# Designing a minibinder for a glutaredoxin-related protein

The target is a glutaredoxin-related protein from Pasteurellaceae, possibly one domain of it. Its binding site combines a helix bearing both hydrophobic and charged side chains with neighbouring loops that offer backbone groups and aromatic rings.

Target sequence: MKPIVYFAPWCPDTAPFFAELERLHADVEKVDMVGNPAGLKAFLKLRDNHPAFESVKQNGYIGIPALLLDNGDVVLDKDQLAAIFNK

Starting binder, 92 residues: GEADDLRFLRGVLSVFAPEVEDLATMRREIDEVEDEDPESVARARRIIDRLRADGVRDVRAAVDRVPDDAKLPPGSPGYRLAARIHRRVFRR

Co-folded model of the target and the binder:
Amino acid sequence: MKPIVYFAPWCPDTAPFFAELERLHADVEKVDMVGNPAGLKAFLKLRDNHPAFESVKQNGYIGIPALLLDNGDVVLDKDQLAAIFNK
Amino acid sequence: GEADDLRFLRGVLSVFAPEVEDLATMRREIDEVEDEDPESVARARRIIDRLRADGVRDVRAAVDRVPDDAKLPPGSPGYRLAARIHRRVFRR
Repeated sequence: MKPIVYFAPWCPDTAPFFAELERLHADVEKVDMVGNPAGLKAFLKLRDNHPAFESVKQNGYIGIPALLLDNGDVVLDKDQLAAIFNK
Repeated sequence: GEADDLRFLRGVLSVFAPEVEDLATMRREIDEVEDEDPESVARARRIIDRLRADGVRDVRAAVDRVPDDAKLPPGSPGYRLAARIHRRVFRR
């Protein structure tokens, strides 16, 4: 299964997160949760049930962009992407 | 119609659904929005009021009523309103 990144285009973190993914040649499915109802529902289910969102929930952030890896891990910090995709 | 209304509102729903559980709270937040397109804000308010009159209490229940294939195009009034509301409500 290809990793999935949930995002909103107007989020200020989206552009640098995507730039890092492109620099690393990461092949991911991009899901716009604003324009895509199924994407929004999937993101909300992930956010509700995944411990990676605990800190963003406490701080009042939505938690996007959010990269869901095939192994079920969620990455919210673009600075962690190199360790995952850099070979 | 209701499908068009839900398509319009779902952008705003995507902004509130992660943090806000009930439509009454969402409605109160939108009441405080002064926007460059007051007709779009007024439409959002009317749709929320109709949903509440129909017995929908939760933001997530409103999200569930949006058909999975009801795409909201970037640049549409609903999409643009969602972006403006996000900047004002969640950029404290």

All structures and binding effects here come from computation, and only experiments could confirm them. Each step mutates the template, meaning the best binder so far.

## The interface edge and the binder's loops

Step 1. What do E19H and L72A do together? Binder Glu19 forms a salt bridge with target Arg47 and touches Gly60, while binder Leu72 shares a backbone hydrogen bond with target Gly35.

Prediction: The effect is strongly positive, and both mutations enter the template. His19 rests against target Tyr61 and Ile62, Ala72 keeps the backbone bond, and binder Lys71 now meets target Asn36. A ring may suit that aromatic and aliphatic patch, but either mutation could be responsible.

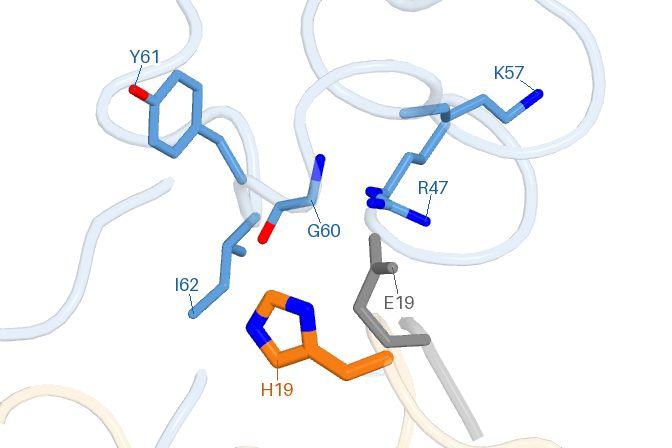
E19H, with the old side chain gray, the new one orange, and target residues including Arg47, Tyr61 and Ile62 blue. Only one of the repeated predictions is pictured each time, with dashes for its possible hydrogen bonds; the description keeps to bonds found in a majority of the models.

Step 2. How do P67L and D68H fare? Binder Pro67 grazes target Pro37 and Lys41; binder Asp68 touches target Ala38 and pairs with the charge of Lys41.

Prediction: The pair is predicted to be very harmful. No reliable binding arrangement emerges. Losing the salt bridge, proline's stiffening of the loop, or both could explain this.

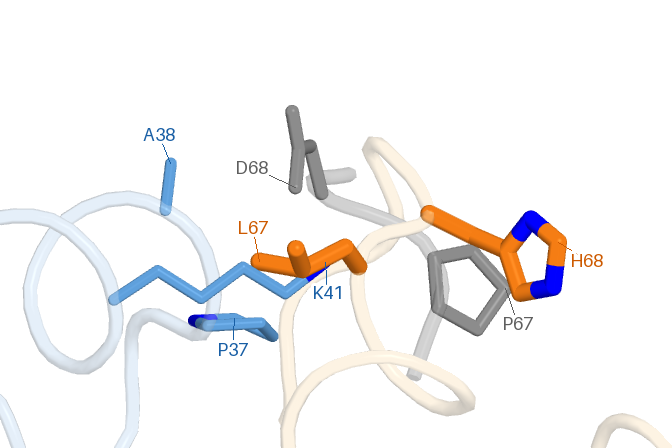
P67L and D68H overlaid on the earlier pose, beside target Pro37, Ala38 and Lys41.

Step 3. What follows from K71R, where the binder's lysine lies against target Asn36?

Prediction: The predicted effect is positive, so Arg71 is carried forward. It keeps that contact and adds a hydrogen bond to Asn36, probably because its broad guanidinium group offers more ways to meet the amide.

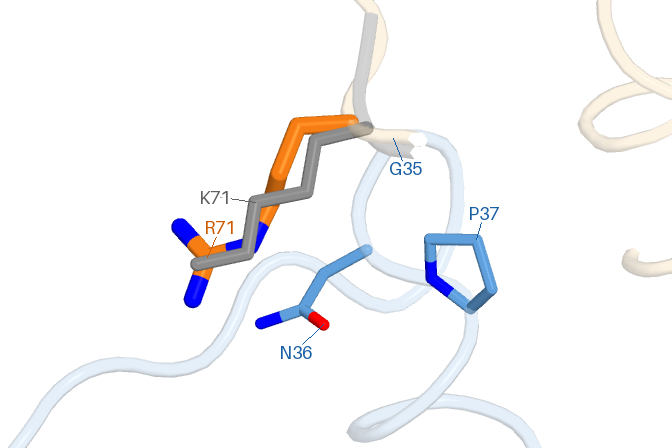
K71R beside target Gly35, Asn36 and Pro37.

## The helix faces and the binder's tail

Step 4. What happens with V63L and A72T? Binder Val63 sits against target Leu40 and Lys41, and binder Ala72 bonds through its backbone to target Gly35.

Prediction: A large negative effect is predicted, and the binder cannot be placed with confidence. Leucine may crowd the target helix, or branched threonine may distort the binder's loop.

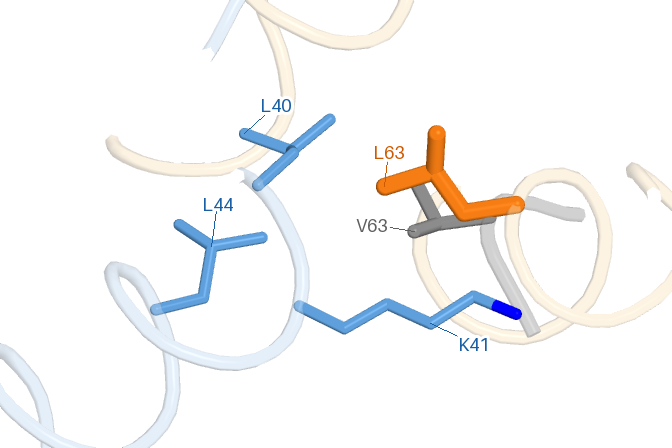
V63L with target Leu40, Lys41 and Leu44.

Step 5. What about D68F with R92Y? Binder Asp68 has its salt bridge to target Lys41, plus packing and a backbone hydrogen bond with Ala38. Binder Arg92 touches target Tyr61.

Prediction: Together they are predicted to be very harmful. Without a dependable pose, the new contacts are unknown. Removal of the aspartate's charge is again a suspect, though it is not isolated here.

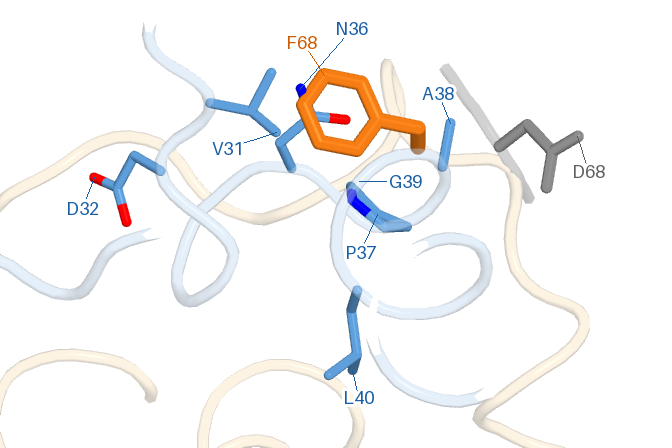
D68F overlaid on the earlier pose, with target residues including Asn36, Pro37 and Ala38.

Step 6. How does S14R affect the site where the binder's serine meets target Leu40?

Prediction: The effect is strongly negative, with no trustworthy model of the complex. A long, charged arginine probably fits poorly where a small residue approaches a hydrophobic surface.

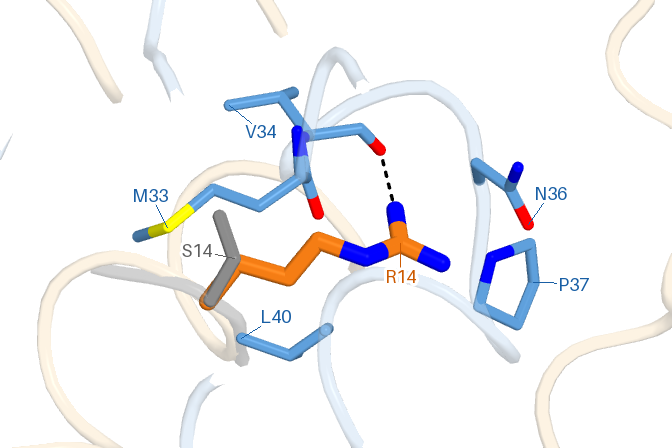
S14R with target residues including Met33, Pro37 and Leu40.

Step 7. What does R92W change at the binder's tail, where arginine leans on target Tyr61?

Prediction: The mutation is predicted to be harmless but no real gain, so Arg92 stays. Trp92 lies instead against target Trp10, Cys11 and Pro12. Target Trp10 also gains packing from binder Tyr79 and a hydrogen bond from binder His86. The tail may simply exchange one modest contact patch for another.

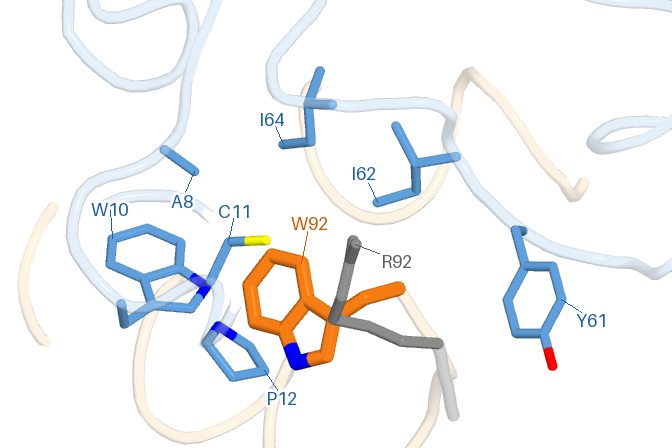
R92W with target residues including Trp10, Cys11, Pro12 and Tyr61.

## Around the target's Gly35 loop

Step 8. What is the effect of R71Q, given that binder Arg71 touches and hydrogen-bonds to target Asn36?

Prediction: The predicted effect is negative. Gln71 only brushes target Gly35, Asn36 and Pro37, and binder Asp68 loses its backbone bond to target Ala38. Glutamine seems too short to stand in for arginine.

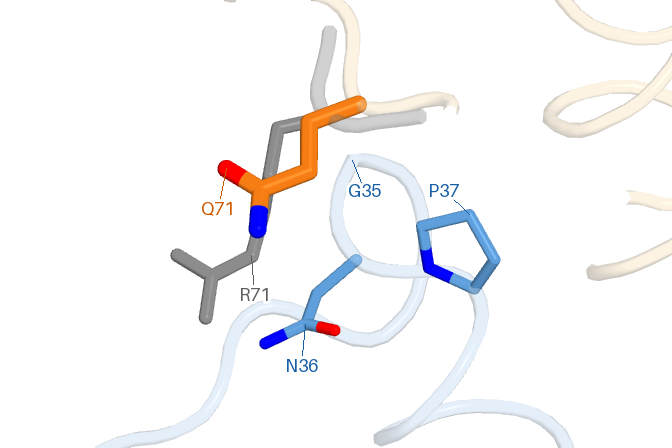
R71Q beside target Gly35, Asn36 and Pro37.

Step 9. How do A70L and R92K compare with the template? Binder Ala70 skims target Gly35 and Pro37, while binder Arg92 contacts target Tyr61.

Prediction: This combination is predicted to be harmful. Leu70 hardly reaches target Pro37 and Lys92 finds no lasting partner, although binder Val15 gains contact with target Trp10. Either an exposed leucine or the detached tail might account for the loss.

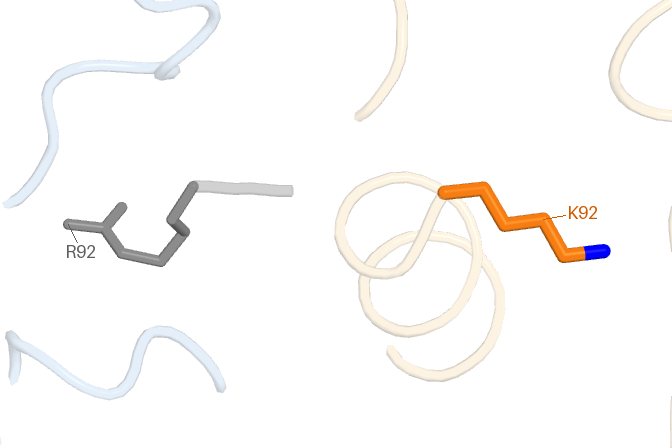
R92K, with the earlier binder overlaid on the new pose and no target residue near enough to draw.

Step 10. What does Y79F do? Binder Tyr79 lies against target Pro9, Asp32, Val34 and Gly35, and hydrogen-bonds to Asp32.

Prediction: Removing the hydroxyl has a negative predicted effect. Phe79 retains only target Pro9 and Val34, and binder Asp68 loses its backbone bond to target Ala38. The hydroxyl's bond to Asp32 probably helps secure the ring.

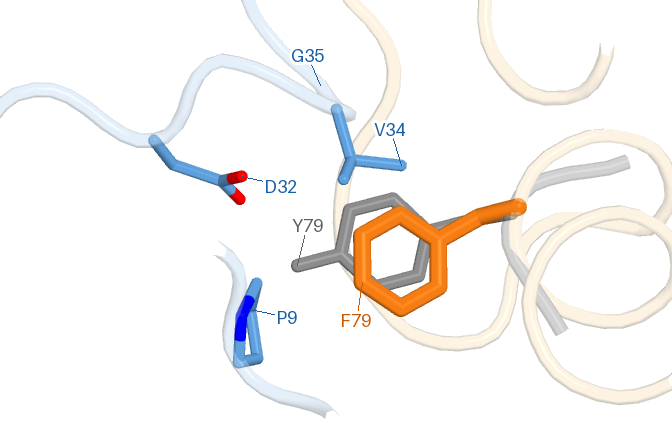
Y79F among target Pro9, Asp32, Val34 and Gly35.

## Along the target helix

Step 11. What comes of P18Y? Binder Pro18 touches target Leu44, Arg47 and Ile62, and its backbone hydrogen-bonds to Arg47.

Prediction: The effect is about neutral, and the template keeps proline. Tyr18 adds target Leu40 and Phe43 but loses the hydrogen bond. Elsewhere, binder Arg10 gains contacts while binder His19, Asp68 and Ala83 lose some, so the changes may cancel.

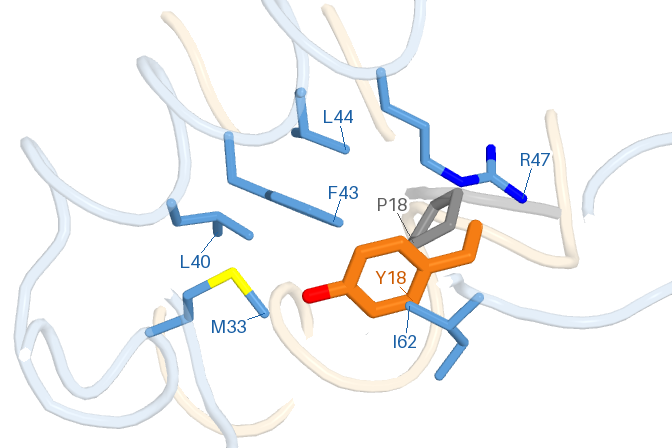
P18Y with target residues including Leu40, Phe43, Leu44, Arg47 and Ile62.

Step 12. How does V63R play out where the binder's valine meets target Leu40 and Lys41?

Prediction: It is predicted to be very harmful, leaving no convincing pose. Arginine brings bulk and positive charge beside a lysine. Since the leucine variant in step 4 also fares badly, limited room is a plausible shared cause.

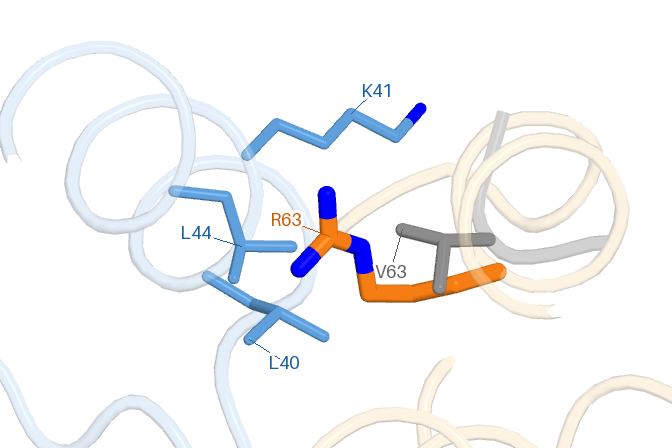
V63R overlaid on the earlier pose, beside target Leu40, Lys41 and Leu44.

Step 13. What does D68T do alone? Binder Asp68 engages target Ala38 by packing and a backbone bond, and Lys41 by a salt bridge.

Prediction: The predicted effect is strongly negative. Thr68 makes only glancing contact with target Pro37, Ala38 and Lys41, although binder Arg10 gains packing against Pro37. This single mutation suggests that a small polar residue cannot replace the charged aspartate.

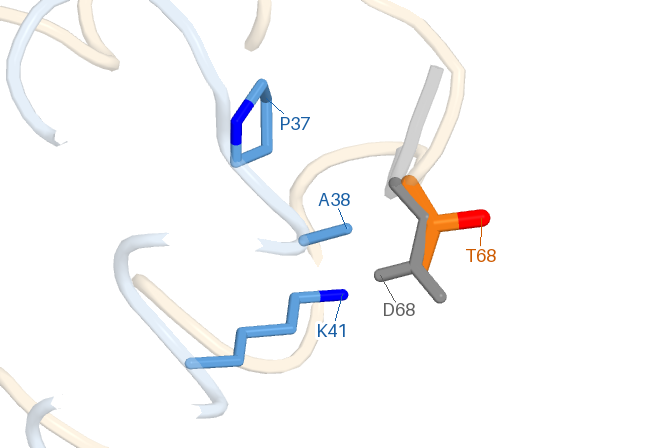
D68T beside target Pro37, Ala38 and Lys41.

## The binder's first helix and the rim of the site

Step 14. What happens with R10Q? In the current template, binder Arg10 only grazes target Val34, Pro37 and Leu40.

Prediction: Glutamine is predicted to be helpful and joins the template. It hydrogen-bonds to the backbone of target Met33 and settles against Gly35 and Pro37. That closer fit apparently outweighs contacts lost at binder Pro18, Asp68 and Arg71.

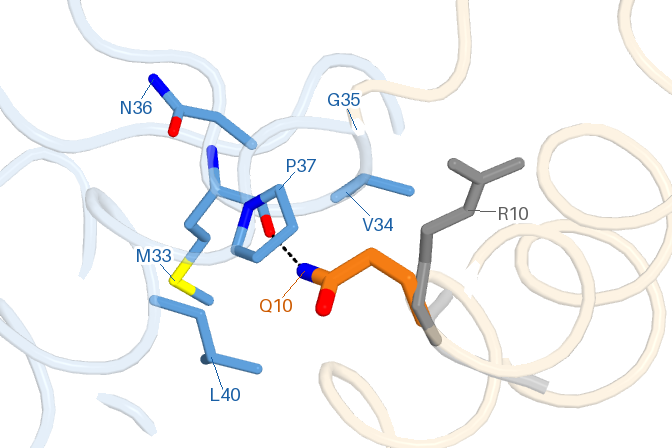
R10Q with target residues including Met33, Gly35 and Pro37.

Step 15. And Q10Y, replacing the glutamine that bonds to target Met33 and touches Gly35 and Pro37?

Prediction: A strongly negative effect is predicted. Yet Tyr10 bonds to the backbones of target Met33 and Asn36 and packs more widely, while binder Val63 loses target Leu44. These contacts do not explain so large a drop.

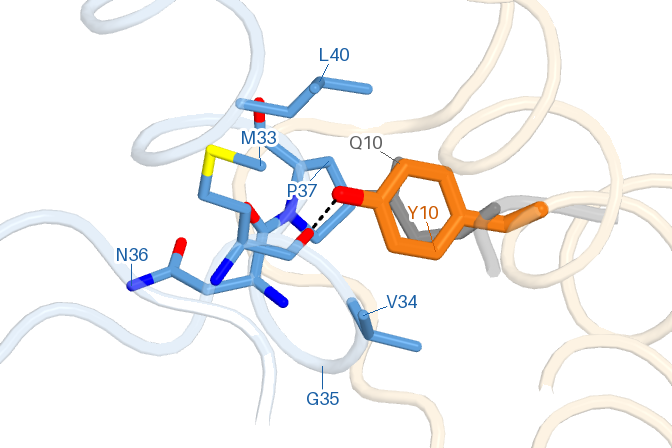
Q10Y with target residues including Met33, Asn36 and Leu40.

Step 16. What do D64W and D68M bring? Binder Asp64 scarcely meets target Lys41, whereas binder Asp68 forms a salt bridge with it and touches target Ala38.

Prediction: The pair is predicted to be very harmful. Trp64 lies against target Lys41 and Lys45, and Met68 against target Ala38 and Lys41. Binder Val63 loses that same Lys41, while binder Pro18 and His19 gain contacts. Added packing probably cannot replace the salt bridge, though tryptophan may share the blame.

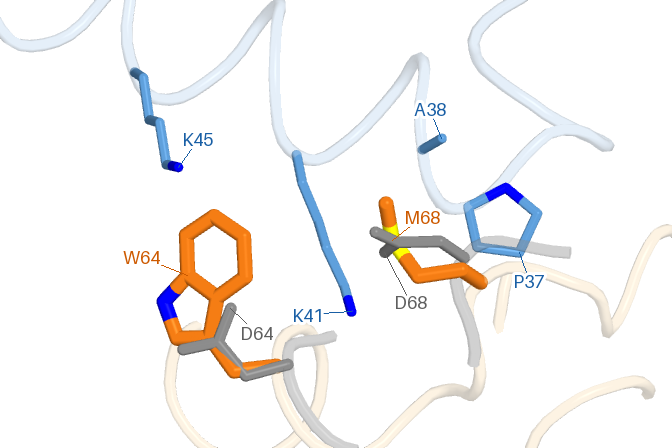
D64W and D68M beside target Pro37, Ala38, Lys41 and Lys45.

Step 17. How does P18W fare? Binder Pro18 now touches target Leu44 and Ile62, with its backbone bonded to Arg47.

Prediction: The predicted effect is positive, and Trp18 is kept. It preserves the backbone bond, unlike tyrosine, and rests against target Arg47, Tyr61 and Ile62. That combination may explain the gain. Binder Arg60 also no longer sits near the like charge of target Arg47, and binder Arg71 regains packing with target Asn36, though binder His19 loses target Ile62.

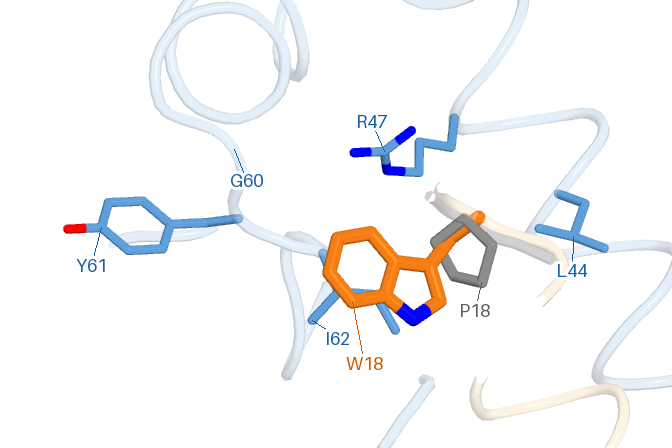
P18W with target residues including Leu44, Arg47, Tyr61 and Ile62.

Step 18. What results from R60E with D68T? Binder Arg60 touches target Leu44 and forms a salt bridge with Asp48; binder Asp68 does likewise with target Ala38 and Lys41.

Prediction: The effect is strongly negative, so neither is kept. Both salt bridges vanish, Glu60 faces the like charge of target Asp48, and Thr68 makes little contact. Binder Trp18 also loses its backbone bond. Repulsion probably contributes, but D68T is already very harmful alone.

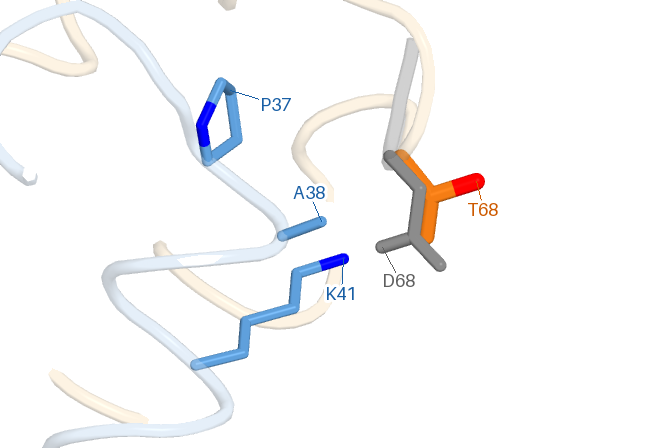
D68T with target Pro37, Ala38 and Lys41.

## The whole interface

The best design carries R10Q, P18W, E19H, K71R and L72A, and their combined predicted effect is strongly positive relative to the start.

Final binder: GEADDLRFLQGVLSVFAWHVEDLATMRREIDEVEDEDPESVARARRIIDRLRADGVRDVRAAVDRVPDDARAPPGSPGYRLAARIHRRVFRR

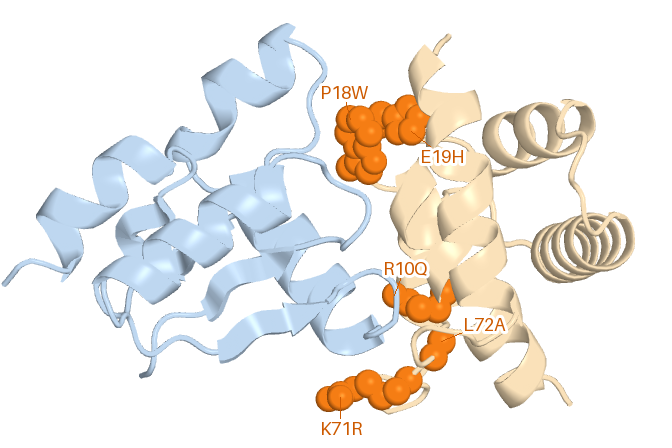
The final complex, with the target pale blue, the binder pale orange and the mutated side chains as orange spheres.

Along the target helix, the predictions favor complementary charges around compact residues. Binder Asp68 pairs with target Lys41 and, with less direct evidence of its value, binder Arg60 pairs with target Asp48. Binder Ser14 and Val63 fit against target Leu40, and arginine is strongly disfavored at either position.

At the target's Gly35 loop, they favor well-placed hydrogen-bonding groups on the binder: the Gln10 amide, the Tyr79 hydroxyl, the long Arg71 side chain and the Ala72 backbone. Near target Tyr61 and Ile62, they favor binder Trp18 with its backbone bond intact. Avoid removing the charge at binder position 68, shortening Arg71 to glutamine, dropping the Tyr79 hydroxyl or placing tyrosine at position 10. More contact alone does not ensure better predicted binding.